# A nanobody against a charged, helical site on a DUF86 protein

The target, a DUF86 domain-containing protein from a Candidatus Lokiarchaeota archaeon, presents a mostly helical site where acidic and basic side chains are mixed with a few hydrophobic ones. A binder has to cover this surface while replacing the hydrogen bonds that its polar groups would otherwise make with water.

Target sequence, possibly one domain of the protein: MLVVIDSQIVSSRLSTIEQYLDRLERIRKEGRKAYMGDFDRRLIAERALHIAIEACIDISNHIISSRGYRKPQDYADVFKVLEENDVIESSLSNRLMDMARFRHRLVHLYSTLDNKVVFSILKENLQDIRDFAASVAELL

Starting nanobody: QVQLVESGGGLVQAGGSLRLSCAASGFPVSDSNMYWYRQAPGKEREWVAAILARRGSTEYADSVKGRFTISRDNAKNTVYLQMNSLKPEDTAVYYCYVLYGGSYWGQGTQVTVSA

Structure prediction before any mutation:
């Protein structure tokens, strides 16, 4: 039996994503030099990225369950399932799956992560999260 | 499976040029931020250049800016590093790197710049 998408749950998660993206955008706008020189800013960015990506995964699981789509094989596969059902485009799906797999390393392998790679993600991949949010909002 | 294979290294005189290639498989280079690193003997591996996924924006370490150019050919799934005005301090093993669910490095290609 299919459960209808709970628009209040999805809207709450989208609001959380926007809140963390706004903070990440401020860190990005301060520039690479400021980022590399400020340990606290790097910790905030890594944690905020983790939370934002987690919210994307949570929303995806809710949609998949509510619509009766195929069961994802792992937490990154949620985005492939959304792509298969025309919720998001193929290129966005690929980038989100990469970020979902990367998410683990933001928390568990923190000391091995090159700060220049994380800053590249701030410059390039915050828009992927925004594009995800826009695609999901269209379902409401 | 993700693989990165560098090529194009060699011996060159100071002031010369080389073009390194990084052939990628298992993922599209157009969807990933791609990086060049290098490691000189007895030194830590250092970042050299990046090409970012969406618009192909490029970034460079200060030591190579103006001399090196990173680029990509999406049809060949390959990233390049054009190295001009080479100096002896550019001597290193050059590595291609991608973060695609995990950290993946190529085997490296040796660049040696003689005085």
């Amino acid at each position: 039996m299919l459960v209808v998408i709970d628009s209040q749950i999805v809207s709450s998660r989208l609001s959380t994503i926007e809140q963390y993206l706004d903070r990440l955008e401020r860190i990005r706008k301060e520039g690479r030099k400021a980022y590399m020189g400020d340990f606290d800013r790097r910790l905030i960015a890594e944690r905020a990225l983790h939370i934002a990506i987690e919210a994307c995964i949570d929303i995806s699981n809710h949609i998949i369950s509510s619509r009766g789509y195929r069961k994802p094989q792992d937490y990154a596969d949620v985005f492939k399932v959304l792509e298969e059902n025309d919720v998001i485009e193929s290129s966005l799906s690929n980038r989100l799956m990469d970020m979902a797999r990367f998410r683990h390393r933001l928390v568990h392998l923190y000391s091995t992560l090159d700060n220049k790679v994380v800053f590249s993600i701030l410059k390039e991949n915050l828009q992927d999260i925004r594009d995800f949010a826009a695609s999901v909002a269209e379902l409401l | 499976q993700v693989q990165l294979v560098e090529s194009g290294g060699g011996l060159v005189q100071a002031g010369g040029s080389l073009r390194l290639s990084c052939a990628a498989s298992g993922f599209p280079v157009s969807d990933s931020n791609m990086y060049w690193y290098r490691q000189a003997p007895g030194k830590e591996r250092e970042w050299v250049a990046a090409i970012l996924a969406r618009r192909g924006s490029t970034e460079y370490a200060d030591s190579v800016k103006g001399r090196f150019t990173i680029s990509r050919d999406n049809a060949k799934n390959t990233v390049y590093l054009q190295m001009n005005s080479l100096k002896p301090e550019d001597t290193a093993v050059y590595y291609c790197y991608v973060l695609y669910g995990g950290s993946y490095w190529g085997q490296g290609t040796q660049v040696t710049v003689s005085a």

All structures here are computed, and each effect on binding is a prediction from the modeled interface, not a measurement. Numbering is sequential along each chain and follows no antibody scheme.

At the start, the binder's CDR1 reaches target N94, R95, V117, S120 and N125, CDR2 lies against target K123 through D131, and CDR3 meets target D98, F102 and L113. Each mutant is made from the best design so far and compared with it.

## 1. L52Y and S103F

Modeling suggests that, upon L52Y and S103F, the binder loses affinity. Beforehand, L52 in CDR2 rests against target K123 and E124, and S103 in CDR3 grazes target R105. The mutant has no reliable pose, so neither aromatic ring can be singled out. Both substitutions are dropped.

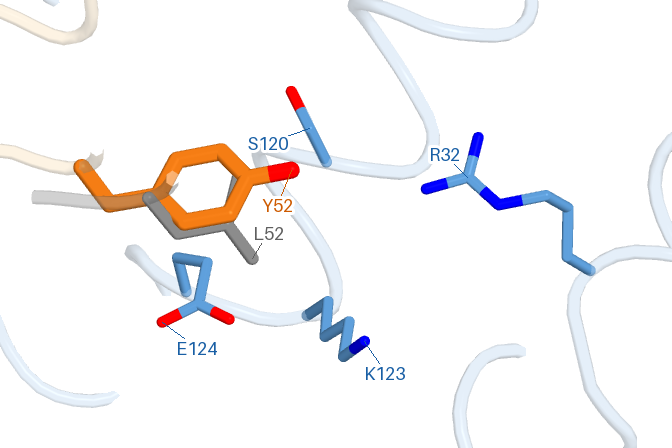
Binder L52Y near target R32, S120, K123 and E124, with the old side chain gray, the new one orange and target residues blue. Throughout, dashed lines are the polar contacts of just the one model drawn; the discussion ignores those that don't recur across predictions.

## 2. Y97L and G102K

With Y97L and G102K in CDR3, the predicted complex seems more loosely bound. The original residues only brush target V117 and R105, respectively. A lysine might be repelled by R105, but the mutant's placement is too uncertain to tell. The starting design stays.

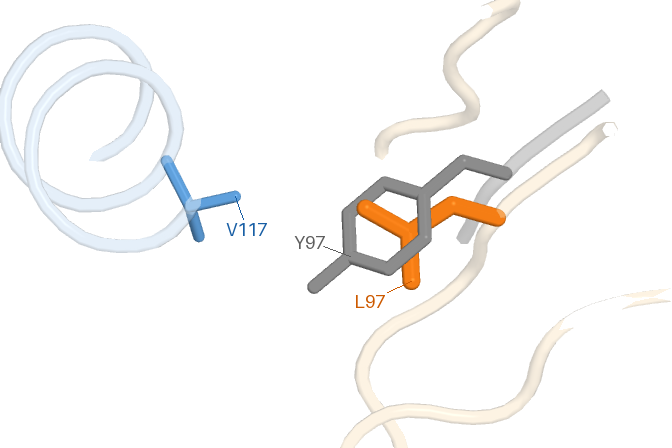
Binder Y97L near target V117.

## 3. L52G

The L52G form is predicted to grip the target more tightly. Leucine's packing against target K123 and E124 shrinks to a faint contact with E124, while binder S57 gains a hydrogen bond to that glutamate. Removing the side chain may let CDR2 settle into a better position for polar contacts. L52G is carried forward.

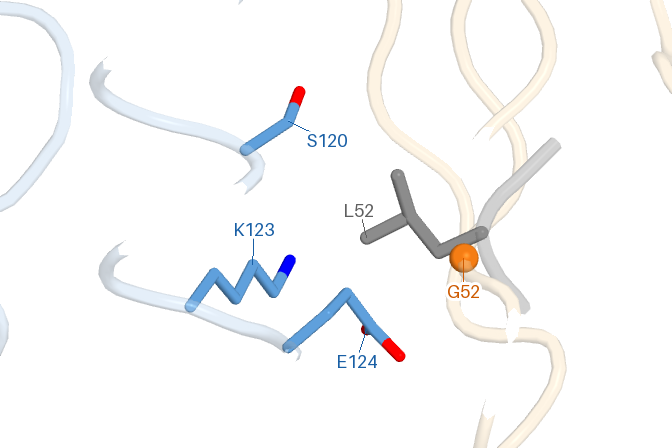
Binder L52G near target S120, K123 and E124.

## 4. Y97D

Modeling suggests that the binder retains about the same affinity upon Y97D. Tyrosine's marginal contact with target V117 disappears, and aspartate finds no steady partner. Elsewhere, binder S32 and Y35 gain hydrogen bonds to target D98 and S120, and binder A53 packs against target R95, without net benefit. Y97 stays.

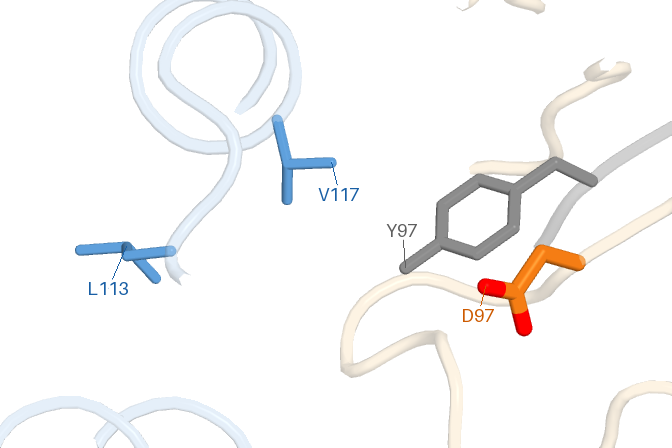
Binder Y97D near target L113 and V117.

## 5. A53S

With A53S in CDR2, the modeled complex seems more tightly bound. Alanine only skims target R95 and E124, whereas serine hydrogen-bonds to target N125. The hydroxyl probably suits this spot because it supplies a polar partner with little added bulk. A53S joins the best design so far.

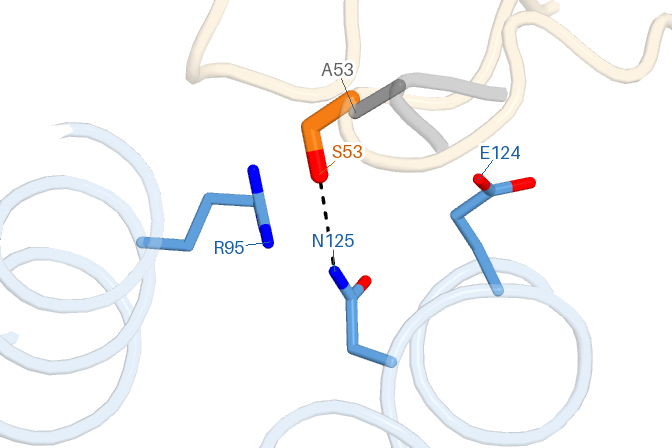
Binder A53S near target R95, E124 and N125.

## 6. Y35I and R54L

The form carrying Y35I and R54L is expected to grip much less tightly. Y35 in CDR1 normally lies against target V117 and S120. R54 in CDR2, though close to the like charge of target R95, packs against it and Q127, forms salt bridges with D128 and D131, and bonds through its backbone to E124. Leucine cannot make those salt bridges, but no dependable pose emerges to separate the two effects. Neither substitution is kept.

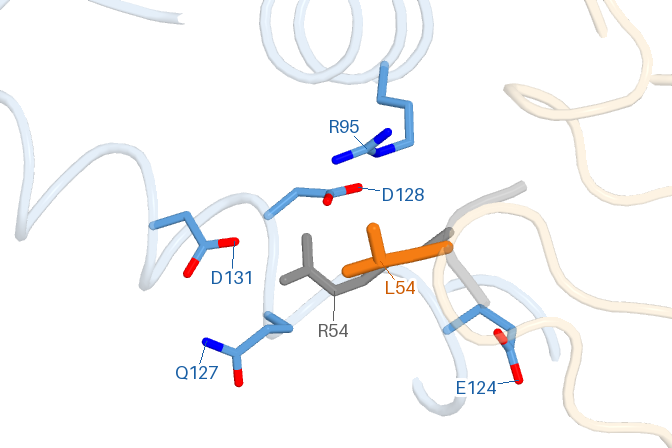
Binder R54L near target R95, E124, Q127, D128 and D131.

## 7. Y35Q

Modeling suggests that, upon Y35Q alone, the binder loses much of its affinity, and its position becomes uncertain. Glutamine can hydrogen-bond but lacks the broad ring that covers target V117 and S120. Together with the isoleucine mutant, this suggests that the aromatic surface matters. Y35 stays.

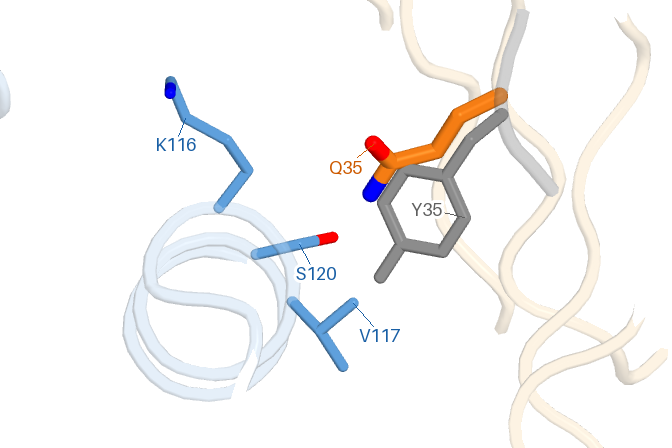
Binder Y35Q near target K116, V117 and S120.

## 8. D31T

With D31T in CDR1, the computed complex seems more tightly bound. Threonine keeps the packing against target N94 and R95 but gives up aspartate's hydrogen bond and salt bridge to them. Binder R55 meanwhile gains a hydrogen bond to the backbone of target K123. The local contacts do not explain the gain, though an exposed salt bridge can be worth little in water. D31T is carried forward.

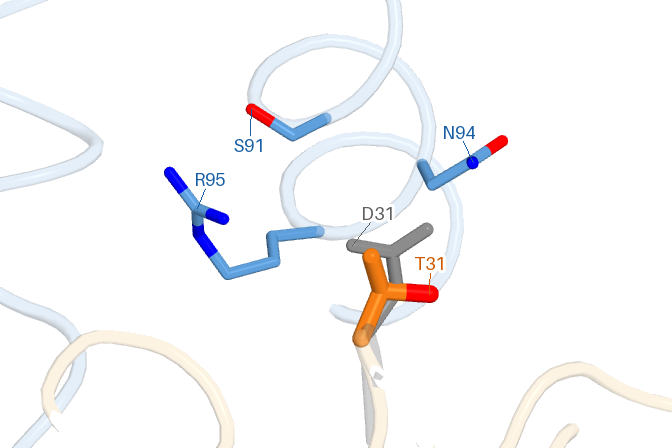
Binder D31T near target S91, N94 and R95.

## 9. T31S and G52L

The form with T31S and G52L is predicted to grip far less tightly. Serine makes only glancing contact with target N94, R95 and D98. The restored leucine packs against target E124, but binder S53, R55 and S57 lose their respective contacts with target R95, K123 and E124. Given mutant 3, leucine displacing CDR2 is a plausible cause, although this pair does not isolate it. Both are dropped.

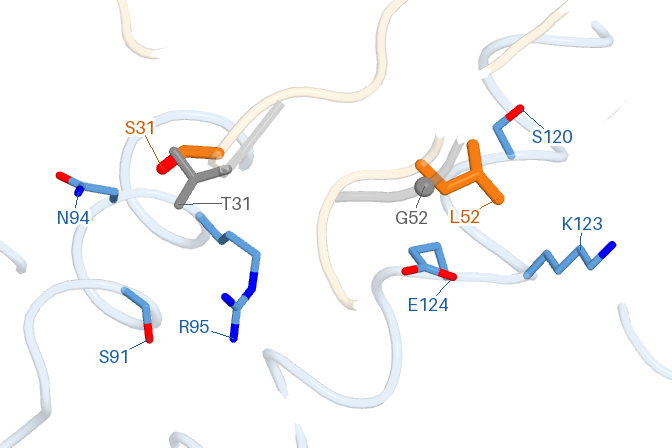
Binder T31S and G52L near target S91, N94, R95, S120, K123 and E124.

## 10. T31S and S103D

Modeling suggests that, upon T31S and S103D, the binder gains a great deal of affinity. Position 31 keeps its packing against target N94 but not R95. At position 103, a faint contact with target R105 becomes a salt bridge, and binder S32 and the G56 backbone gain hydrogen bonds to target D98 and E124. The charge pairing is an attractive explanation, but the credit belongs to the two substitutions together, and both are kept.

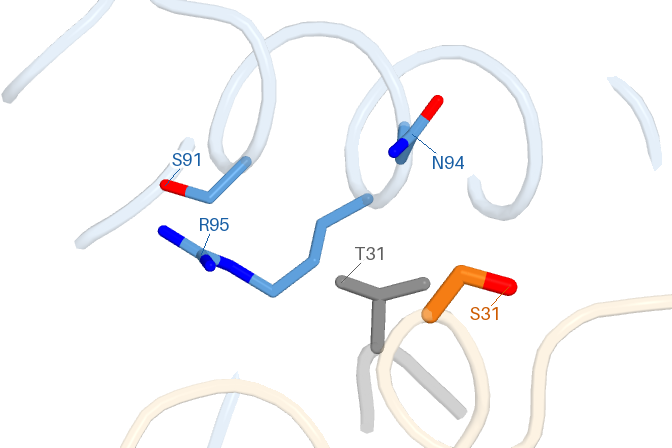
Binder T31S near target S91, N94 and R95.

## 11. R55L and G101W

With R55L and G101W, the predicted complex seems more tightly bound. Leucine in CDR2 loses arginine's hydrogen bond to the target K123 backbone but keeps its own backbone bond to target E124. In CDR3, where glycine hardly reaches target R101 and R105, tryptophan lies against target D74, A76, R101 and H104. Its flat ring plausibly suits the arginine and histidine, though its effect is not isolated. Binder Y60 also gains a backbone bond to target R32, while binder L99 loses target V117. Both substitutions are carried forward.

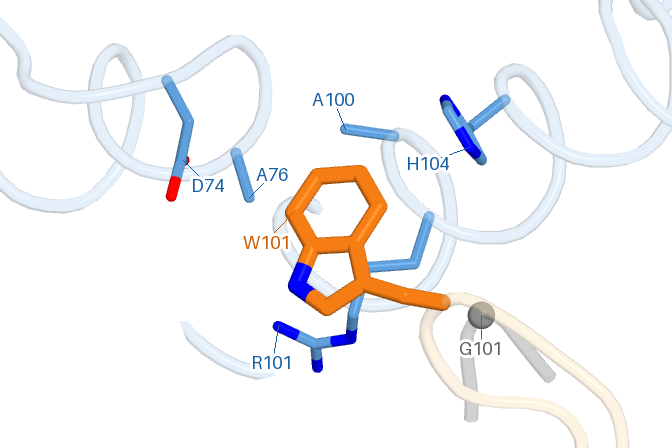
Binder G101W near target D74, A76, A100, R101 and H104.

## 12. A50G

The A50G form is expected to grip much less tightly. Alanine in CDR2 just reaches target S120, glycine makes no steady contact, and binder Y35 gains a hydrogen bond to S120. These small changes do not account for so large a loss; the methyl group may help hold the binder's local shape. A50 stays.

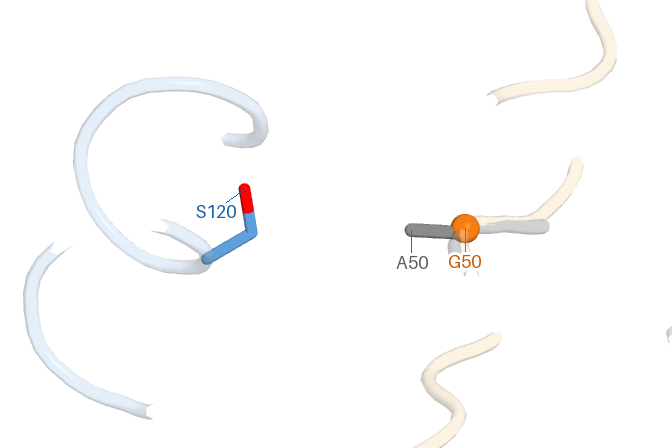
Binder A50G near target S120.

## 13. S53K and D103W

Modeling suggests a large loss of affinity upon S53K and D103W, with no trustworthy pose. S53 normally packs against target R95 and bonds to target N125, while D103 pairs with target R105. Lysine would bring bulk and like charge toward R95, and tryptophan cannot form a salt bridge, so either could be responsible. Neither is kept.

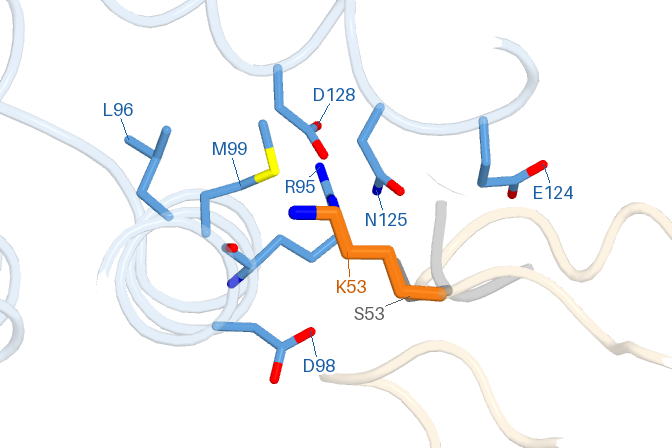
Binder S53K, laid onto the earlier design's pose, near target R95, D98, E124, N125 and D128.

## 14. G52D

With G52D, the modeled complex seems far more loosely bound, and its arrangement is uncertain. Glycine sits at the edge of contact with target E124, so aspartate would probably add both crowding and charge repulsion. G52 stays.

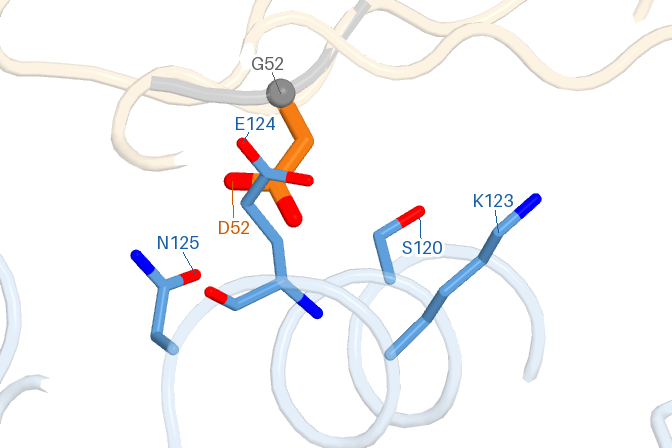
Binder G52D, laid onto the earlier design's pose, near target S120, K123, E124 and N125.

## 15. G52N

The G52N form is predicted to grip less tightly. Unlike glycine, asparagine packs against target E124 and hydrogen-bonds to target N125 and the S120 backbone. Binder R54 gains a salt bridge with target D131, but it stops packing against E124, and both it and binder L55 lose their backbone bonds to that residue. Even a side chain with good partners appears to cost the surrounding loop more than it adds. G52 stays.

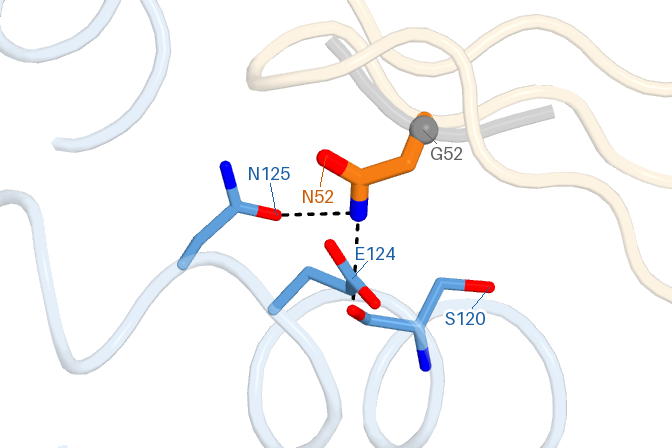
Binder G52N near target S120, E124 and N125.

## 16. S57D

Modeling suggests that the binder loses much of its affinity upon S57D in CDR2. Serine hydrogen-bonds to target E124, whereas aspartate packs against target K123 and puts a negative charge beside the glutamate. Trading a hydrogen bond for repulsion likely explains the loss. At target R32, a salt bridge from binder D62 appears and the Y60 backbone bond disappears. S57 stays.

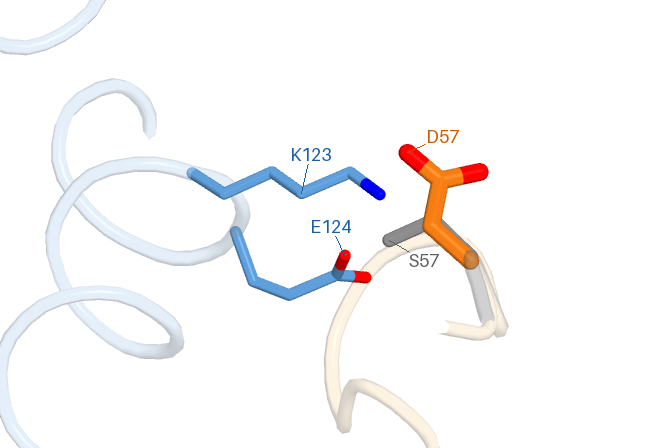
Binder S57D near target K123 and E124.

## 17. L99H

With L99H in CDR3, the computed complex seems much more loosely bound and has no settled pose. Leucine nestles against target F102, R105 and L113, a largely hydrophobic patch that probably suits polar histidine poorly. L99 stays.

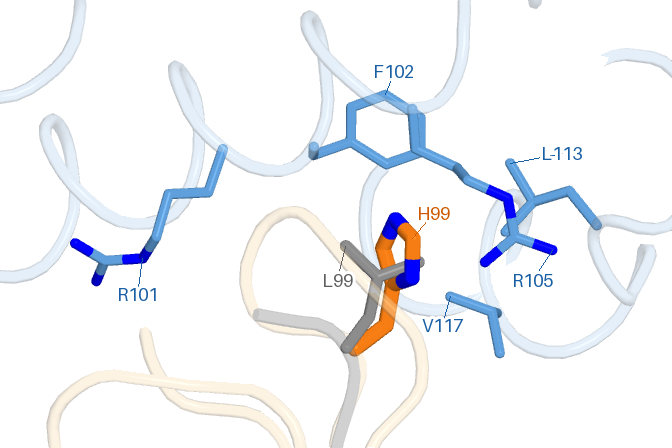
Binder L99H, laid onto the earlier design's pose, near target R101, F102, R105, L113 and V117.

## 18. A50L and S57R

The form with A50L and S57R is expected to grip far less tightly. Leucine packs more fully against target S120, but arginine only grazes target K123 and E124, losing serine's hydrogen bond without forming a salt bridge. Binder G56 and Y60 lose their backbone bonds to target E124 and R32, while binder Y35 and R54 gain polar contacts with target S120 and D131. The added bulk may shift CDR2, though the two effects cannot be separated. Both are dropped.

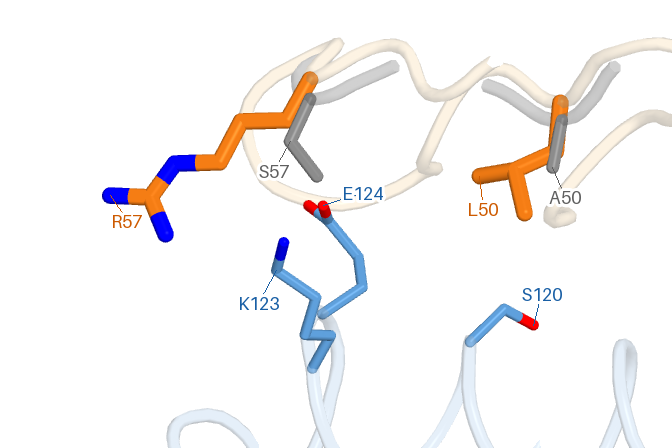
Binder S57R and A50L near target S120, K123 and E124.

## The final design and what the site favors

Mutant 11 is the best design overall, with a confidently modeled interface and predicted binding far stronger than at the start. It carries D31S, L52G, A53S, R55L, G101W and S103D.

Final sequence: QVQLVESGGGLVQAGGSLRLSCAASGFPVSSSNMYWYRQAPGKEREWVAAIGSRLGSTEYADSVKGRFTISRDNAKNTVYLQMNSLKPEDTAVYYCYVLYWGDYWGQGTQVTVSA

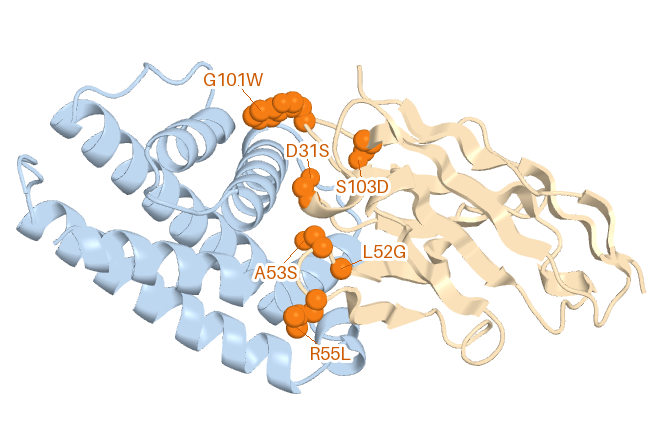
The whole final complex, with the target pale blue, the binder pale orange and side chains that differ from the start as orange spheres.

The predictions favor a CDR2 that gathers closely around target E124, bonding to it through the backbone of R54, L55 and G56 and the side chain of S57. This goes with alanine at binder position 50, glycine at 52 and serine at 53, which joins binder N33 in bonding to target N125. In CDR1, a small neutral residue at 31 is favored over aspartate.

The modeled interface also relies on packing, with binder Y35 over target V117 and S120 and binder L99 against target F102 and L113. Tryptophan at 101, against target R101 and H104, and aspartate at 103, opposite target R105, are both favored, although each arrived with a second substitution. Binder Y37, W47 and E59 contact target D114, K116 and K123 but were never varied.

The predictions argue against any of the tested side chains at 52, acidic groups beside target E124, polar replacements for Y35 or L99, and removal of the A50 methyl group. At this site, a new contact seems worthwhile only if the neighboring loop can keep its hydrogen bonds.